# Editing a helical minibinder against a DUF3325 protein

The surface that this binder covered was largely helical and hydrophobic, with tryptophan, phenylalanine and aliphatic side chains lying beside a loop that offered exposed backbone and nearby arginines. It belonged to a DUF3325 domain-containing protein from Sphingomonadaceae. The binder, an 87-residue minibinder, met it with two helices.

Target sequence: MIWLWLSAAFMVTTAGVHSVLGYRRLIVPLLRSEAGPLADPLSRRIIRFAWHATSVLMLISAAAVAWPGTSPSLLTVVGAAWLATGLVNAAYTRGRHIAWPALSGAGIFALIGALANP

Starting binder sequence: SVEAAERKIEIVKTIIKAFEKAIENNKEQLEVLKEEKEEEGVDNEEEIEDIEINIAILKVIIKLLKIALKEFKEEKKKAEAEAAAAQ

Modelled complex:
């Protein structure tokens, strides 16, 4: 139980960092450029929406791992997916992006939780 | 069972080693970034901060994994005692 709550905490933190820091560092300057398709105001609104919607999907993962009675098989799938995402992020960014330890930690603690409560 | 607990212990030990290696790699990257800033005047303060945050998060993860390792070692001791009592 504690390990699943830690996993959920990492997922919530990732969602928050994604919608606050990721948005400010990447999305705001990108949208300000108005380059190419971004000259269209609707396109800018869609990108903003999609960016934050990704954070909502991360929160859904957090609810799933924290939910009483979620099966160990489902916890393993969710944990493996988050760990794989963290590892791919680390490989793609050569370990320099802030997201990969949080993504990996979220996955690892879901897997530990599944191991502890089979 | 003793075997199940041993497998959990080995999994956690392997994960800890991987994260310790990741910290070492991040520390090496940090030194490179600091050298580029100091000697070449590269404006990379944001990257330095990100690597420092990564190291801090990795240290927290390792600390929590060591707690999990201790729990699985206690699980093994209990399984060993149960096996001995059944003989």

All structures and binding effects described here were computed, and none was measured. Each variant was made from the baseline, the best design up to that point, and compared with it.

## A22F

Against the baseline, A22F likely tied on predicted binding. A22, in the binder's first helix, rested against target W100, and phenylalanine kept that contact while also reaching target L87. The wider hydrophobic contact brought no evident benefit, and the edit was set aside.

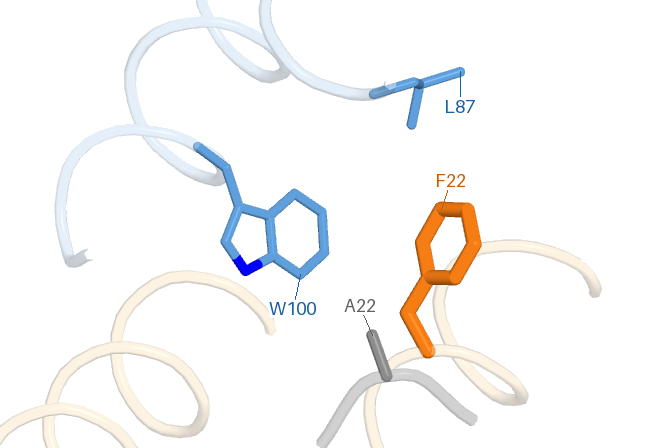
A22F beside target L87 and W100, with the old side chain in gray, the new one in orange and target residues in blue. Only one of the repeated predictions is pictured each time, with dashes for its possible hydrogen bonds; only those that persist from model to model count as bonds in the text.

## K8P and A68T

For the K8P and A68T variant, the result was a large loss in predicted binding. Binder K8 in the first helix had hydrogen-bonded to the backbone of target L115, while A68 in the second lay against target W3 and I112. The variant could not be placed reliably on the target. Proline tends to break helices, and a branched threonine may crowd a site that fits alanine, so either edit could have been responsible. Neither was kept.

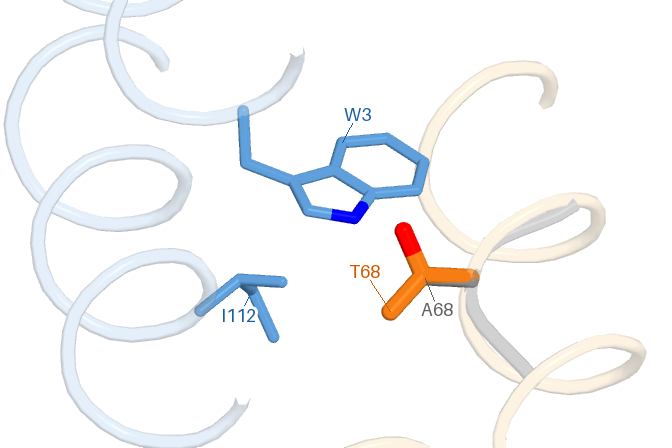
A68T near target W3 and I112, with the variant laid onto the earlier design's pose.

## Q29I

With Q29I, the modelled association seemed to improve. Q29, in the binder's first helix, had hydrogen-bonded to the backbone of target R94. Isoleucine gave up that bond and leaned against target R96. Arginine has a hydrocarbon stem beneath its charged tip, and contact there may have been worth more than a hydrogen bond that competed with water. This variant became the baseline.

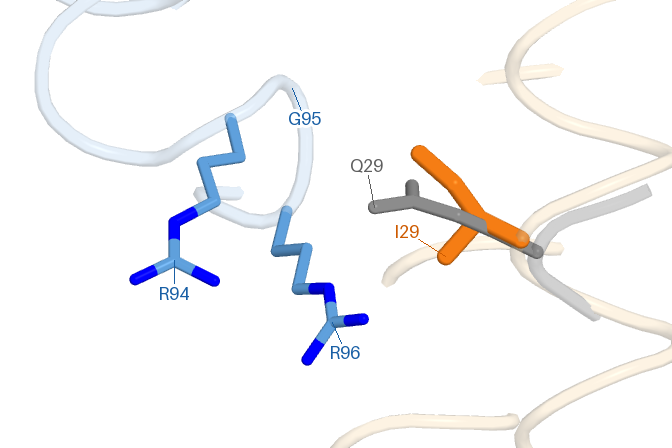
Q29I beside target loop residues R94, G95 and R96.

## L64V and I67Y

Following L64V and I67Y, predicted binding was sharply reduced. In the binder's second helix, L64 had contacted target L6 and F109, and I67 had contacted target W3. No dependable bound arrangement emerged for the variant. Tyrosine may have been too bulky beside W3, although valine, which favors helices less than leucine does, could also have contributed. Both edits were discarded.

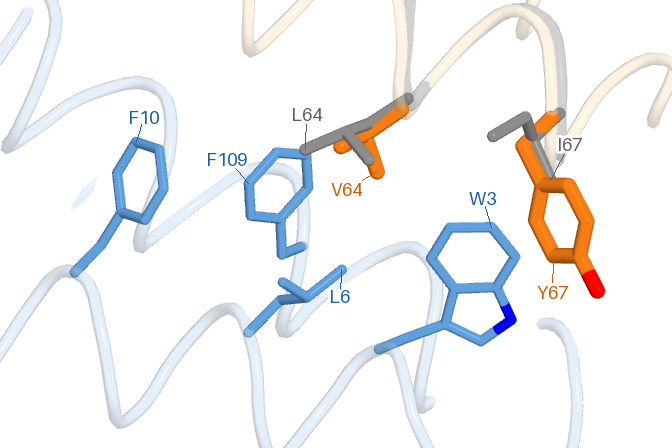
L64V and I67Y with target W3, L6, F10 and F109.

## L64G and I67A

The verdict on L64G and I67A was a binder predicted to be improved. Binder G64 only grazed target W3 and F109, while A67 kept its contact with W3. Elsewhere, binder F19 gained target S104, and target I112 passed from binder A68 to L65. Smaller side chains may have let the helix settle more comfortably against W3, though the two edits were not separated. Both were carried forward.

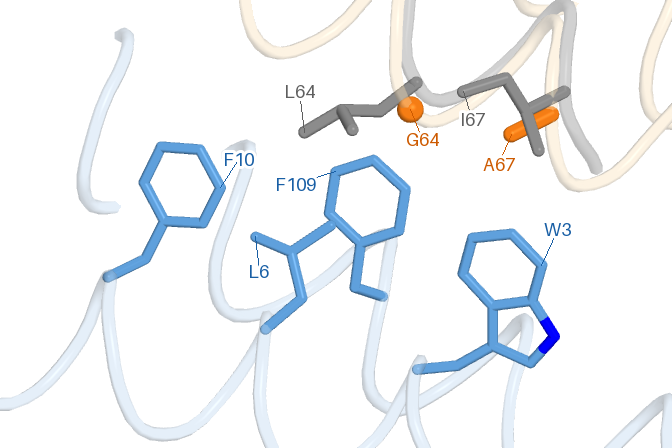
L64G and I67A with target W3, L6, F10 and F109.

## N54L and L65W

As a result of N54L and L65W, predicted affinity decreased steeply. N54, in the binder's second helix, had hydrogen-bonded to the backbone of target G95 and H97 and touched P101. Binder L65 had nestled against target F109 and I112. The variant's position on the target was uncertain. A leucine side chain cannot make asparagine's hydrogen bonds, and tryptophan may have overfilled the leucine site. Either could account for the loss, and the baseline stood.

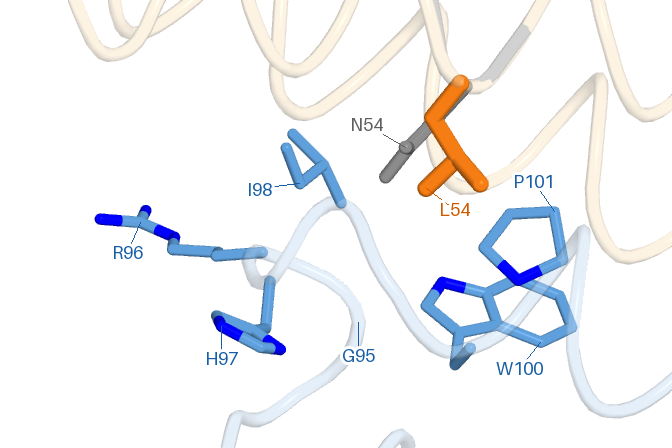
N54L near target G95, H97, I98 and P101, with the variant laid onto the earlier design's pose.

## E3A and F19N

Against the baseline, E3A and F19N likely won on predicted binding. Both lay in the binder's first helix, where position 3 made no lasting target contact with either side chain. Binder F19 had pressed against target S104 and I108, whereas N19 merely brushed I108, and binder I11 regained its contact with target L115. Removing the ring may have allowed the rest of the helix to sit better. Both edits entered the baseline.

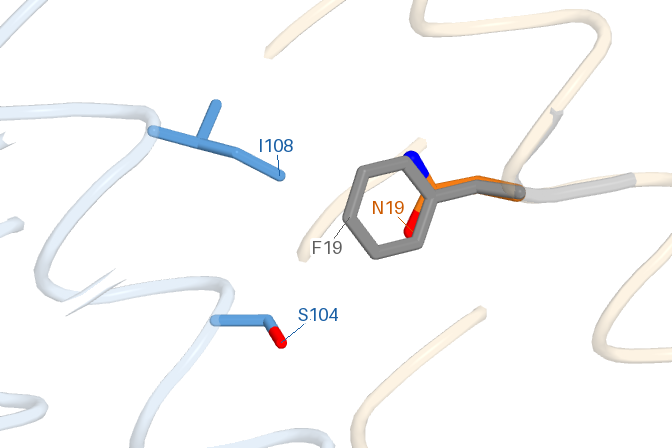
F19N beside target S104 and I108.

## L65V and F72H

For the L65V and F72H variant, computed binding fell far below the baseline. In the binder's second helix, V65 still reached target F109 but lost I112, and H72 did not maintain the contact that F72 had made with target A116. Binder A68 picked up target I112, but A67 lost target W3. A shorter aliphatic side chain and a more polar ring probably weakened this hydrophobic stretch, in unknown shares. The pair was dropped.

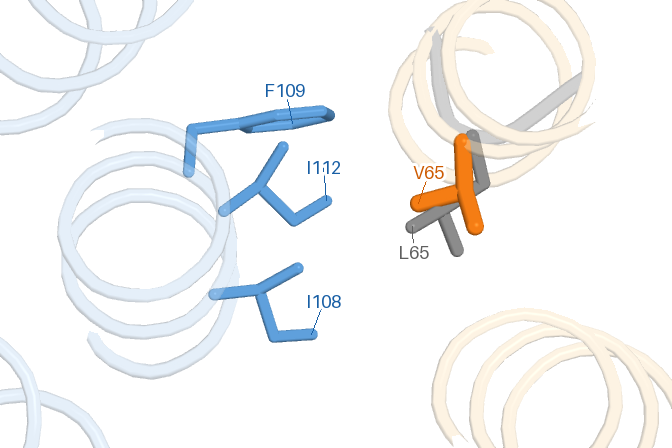
L65V with target I108, F109 and I112.

## A22F and E71Q

With A22F and E71Q, the modelled association seemed to improve. Binder F22 again spanned target L87 and W100. In the second helix, E71 by now touched target W3 without its original hydrogen bond, and Q71 restored that bond. Binder N54 gained a hydrogen bond to the backbone of target A99, while binder I57 reached A99 and I61 reached P101. In exchange, binder I29 and I51 left target R96, and L58 left target W100.

The earlier tie for A22F hinted that glutamine mattered, but the baseline had since changed, so the gain could be assigned only to the pair. Both edits were retained.

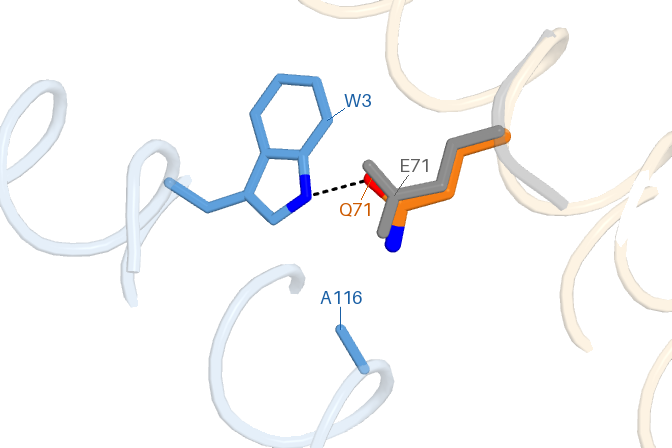
E71Q with target W3 and A116.

## N19F and Q71E

Following N19F and Q71E, predicted binding was reduced. Binder F19 recovered its contacts with target S104 and I108, while E71 stayed against target W3 but lost the hydrogen bond. Some packing returned elsewhere, yet binder N54 lost target I98 and its bond to the A99 backbone, and I57 also lost A99. The weaker hold on the loop or on W3 may have outweighed the recovered packing. Neither reversal was adopted.

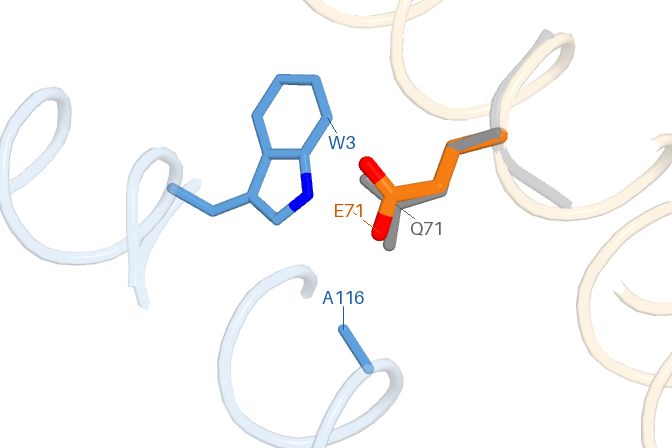
Q71E with target W3 and A116.

## E35D

The E35D variant was judged an equivalent binder in the predictions. Position 35, in the binder's first helix, had no persistent target contact with either acid, and the edit preserved its charge. Binder I57 slipped away from target A99 at no apparent cost. The baseline was unchanged.

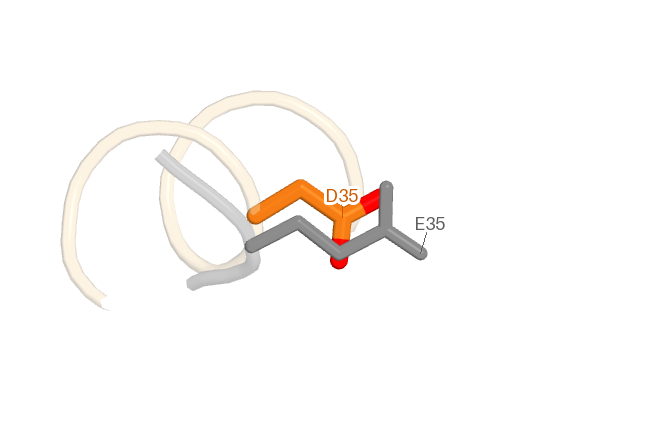
E35D, with no target residue close enough to be drawn.

## I23V and I53T

After I23V and I53T, predicted affinity held about level. Binder position 23 stayed clear of the target, and T53 in the second helix touched target I98 as isoleucine had. Threonine shares isoleucine's branched shape and retains a methyl group, which apparently sufficed here. The edits were not carried forward.

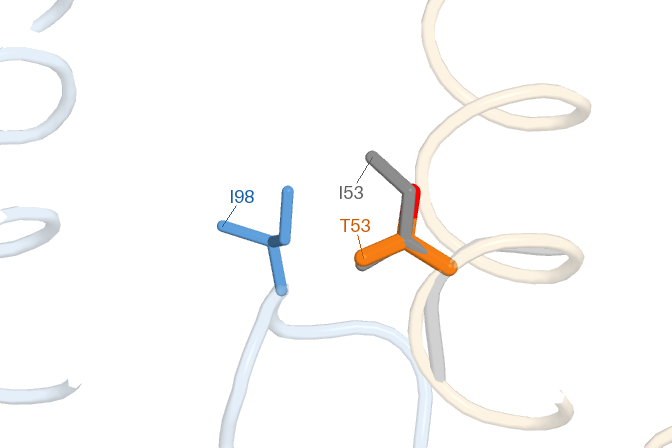
I53T beside target I98.

## N19F and A83E

Against the baseline, N19F and A83E likely lost on predicted binding. Position 83, late in the binder's second helix, engaged the target in neither form. Binder F19 again met target S104 and I108, and contacts with target L115 and R96 were added, but binder N54 and I57 lost the same loop contacts as in the previous N19F variant. That recurrence cast suspicion on the ring. Both edits were left behind.

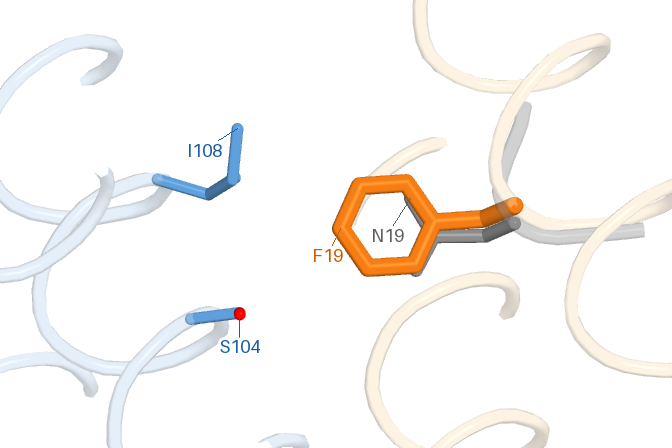
N19F beside target S104 and I108.

## E20K and I23V

For the E20K and I23V variant, the result was approximate parity in computed binding. Neither position in the binder's first helix held a steady contact before or after, which probably explains why even a charge reversal was tolerated. Binder I57 again lost target A99 without consequence, and the baseline remained.

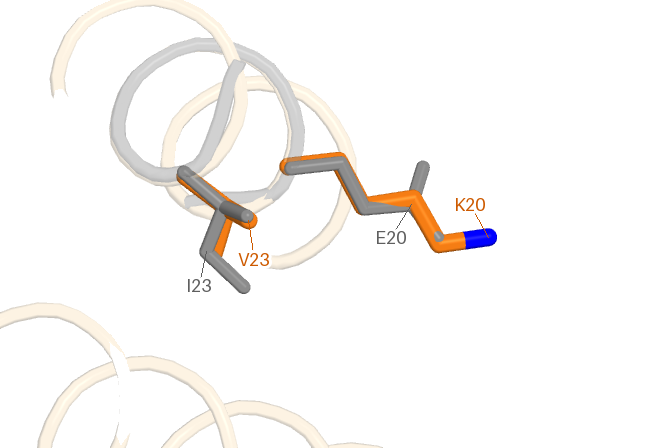
E20K and I23V, with no target residue close enough to be drawn.

## E47D and A67F

With E47D and A67F, the modelled association seemed to deteriorate. E47, in the binder's second helix, had formed a salt bridge with target R96, which the shorter aspartate did not sustain. Binder F67 still touched target W3. The lost bridge was one plausible cause, and excess bulk at 67 was another, in keeping with the earlier tyrosine variant. Neither edit was kept.

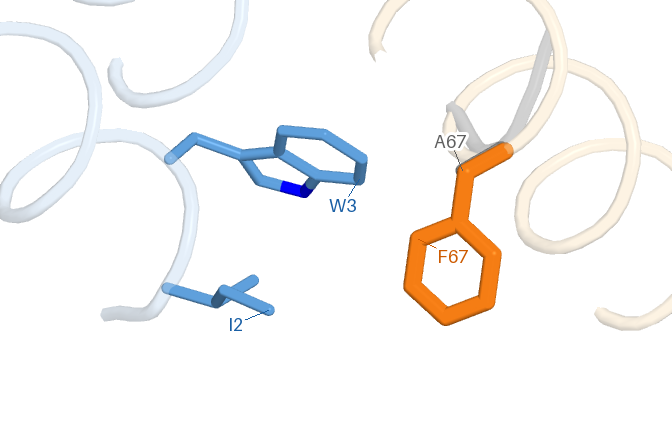
A67F beside target I2 and W3.

## K8V and E47Q

Following K8V and E47Q, predicted binding was greatly reduced. Binder K8 had bonded to the backbone of target L115, and binder E47 had paired with target R96. The variant yielded no trustworthy complex to inspect. Valine has no side-chain hydrogen-bond donor and glutamine has no charge, so the pair may have released polar anchors at both ends of the interface. It was rejected.

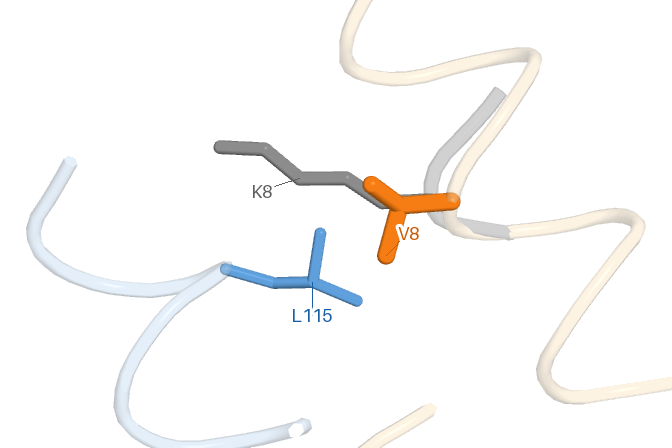
K8V near target L115, with the variant laid onto the earlier design's pose.

## N19F

The verdict on N19F alone was a binder predicted to be impaired. The ring returned to target S104 and I108, and binder I51, L58 and L65 gained contacts. However, binder I11 lost target L115, and N54 lost both target I98 and its bond to the A99 backbone.

This variant isolated the cost of phenylalanine at 19. All three N19F variants disturbed N54 in the same way, suggesting that the ring gained local packing at the expense of the fit at the loop. N19 stayed.

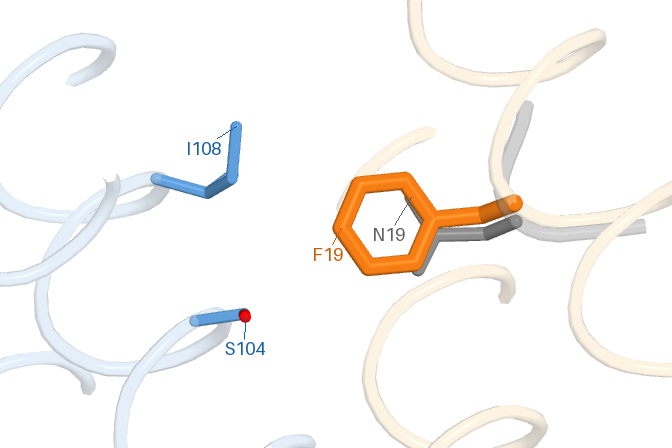
N19F as a single edit, with target S104 and I108.

## I57T

After I57T, expected affinity roughly held. In the binder's second helix, T57 kept target P101 but no longer reached A99. Binder N54 lost its bond to A99 and I61 lost P101, while binder I29 and I51 regained target R96 and L58 regained W100. These exchanges may have balanced, and they suggested that losing the A99 bond could not by itself explain the N19F results. The edit was not adopted.

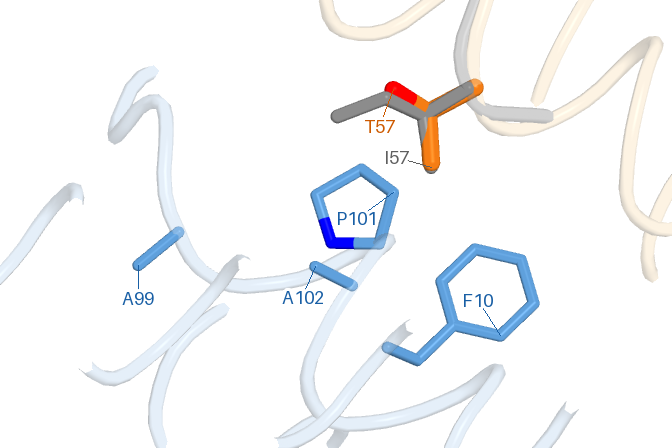
I57T with target F10, A99, P101 and A102.

## E3A, F19N, A22F, Q29I, L64G, I67A and E71Q together

The best design was the baseline established by A22F and E71Q, which carried these seven edits. Its predicted binding was far better than that of the starting design, and its interface was modelled with confidence.

Final binder sequence: SVAAAERKIEIVKTIIKANEKFIENNKEILEVLKEEKEEEGVDNEEEIEDIEINIAILKVIIKGLKAALKQFKEEKKKAEAEAAAAQ

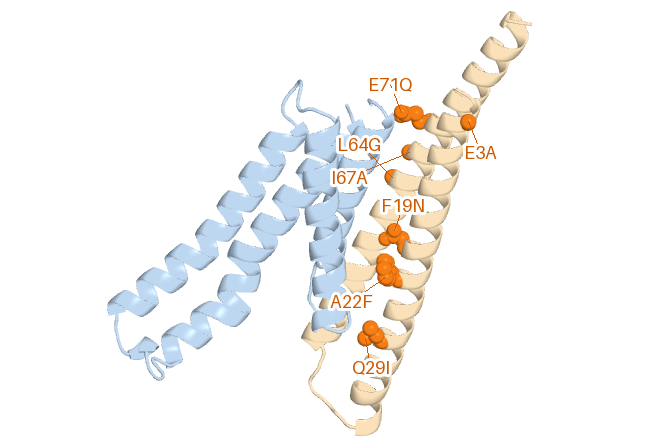
The whole final complex, with the target in pale blue, the binder in pale orange and side chains that differ from the start as orange spheres.

## What this target wants from a binder

The predictions favored a hydrophobic face with polar anchors. Binder I15, L58, I61 and L65 covered the region of target F10, P101, I108 and F109, while binder I11 and F72 met target L115 and A116. Binder F22 spanned target L87 and W100, although it gave no gain when tried alone. Threonine was tolerated at binder positions 53 and 57.

The preferred anchors were asparagine at 54 for the target's loop backbone, lysine at 8 for the backbone of target L115, and glutamine at 71 for target W3. Acidic side chains suited the arginines, with binder E46 and D50 paired to target R25 and binder E47 to target R96.

The predictions also favored leaving room, with asparagine at binder position 19, glycine and alanine together at 64 and 67, and alanine retained at 68. The clearest thing to avoid was phenylalanine at 19, despite its added contacts. Paired edits gave less specific warnings against aromatic rings at 67, replacing L65 or F72, and removing the polar contacts of K8, E47 or N54.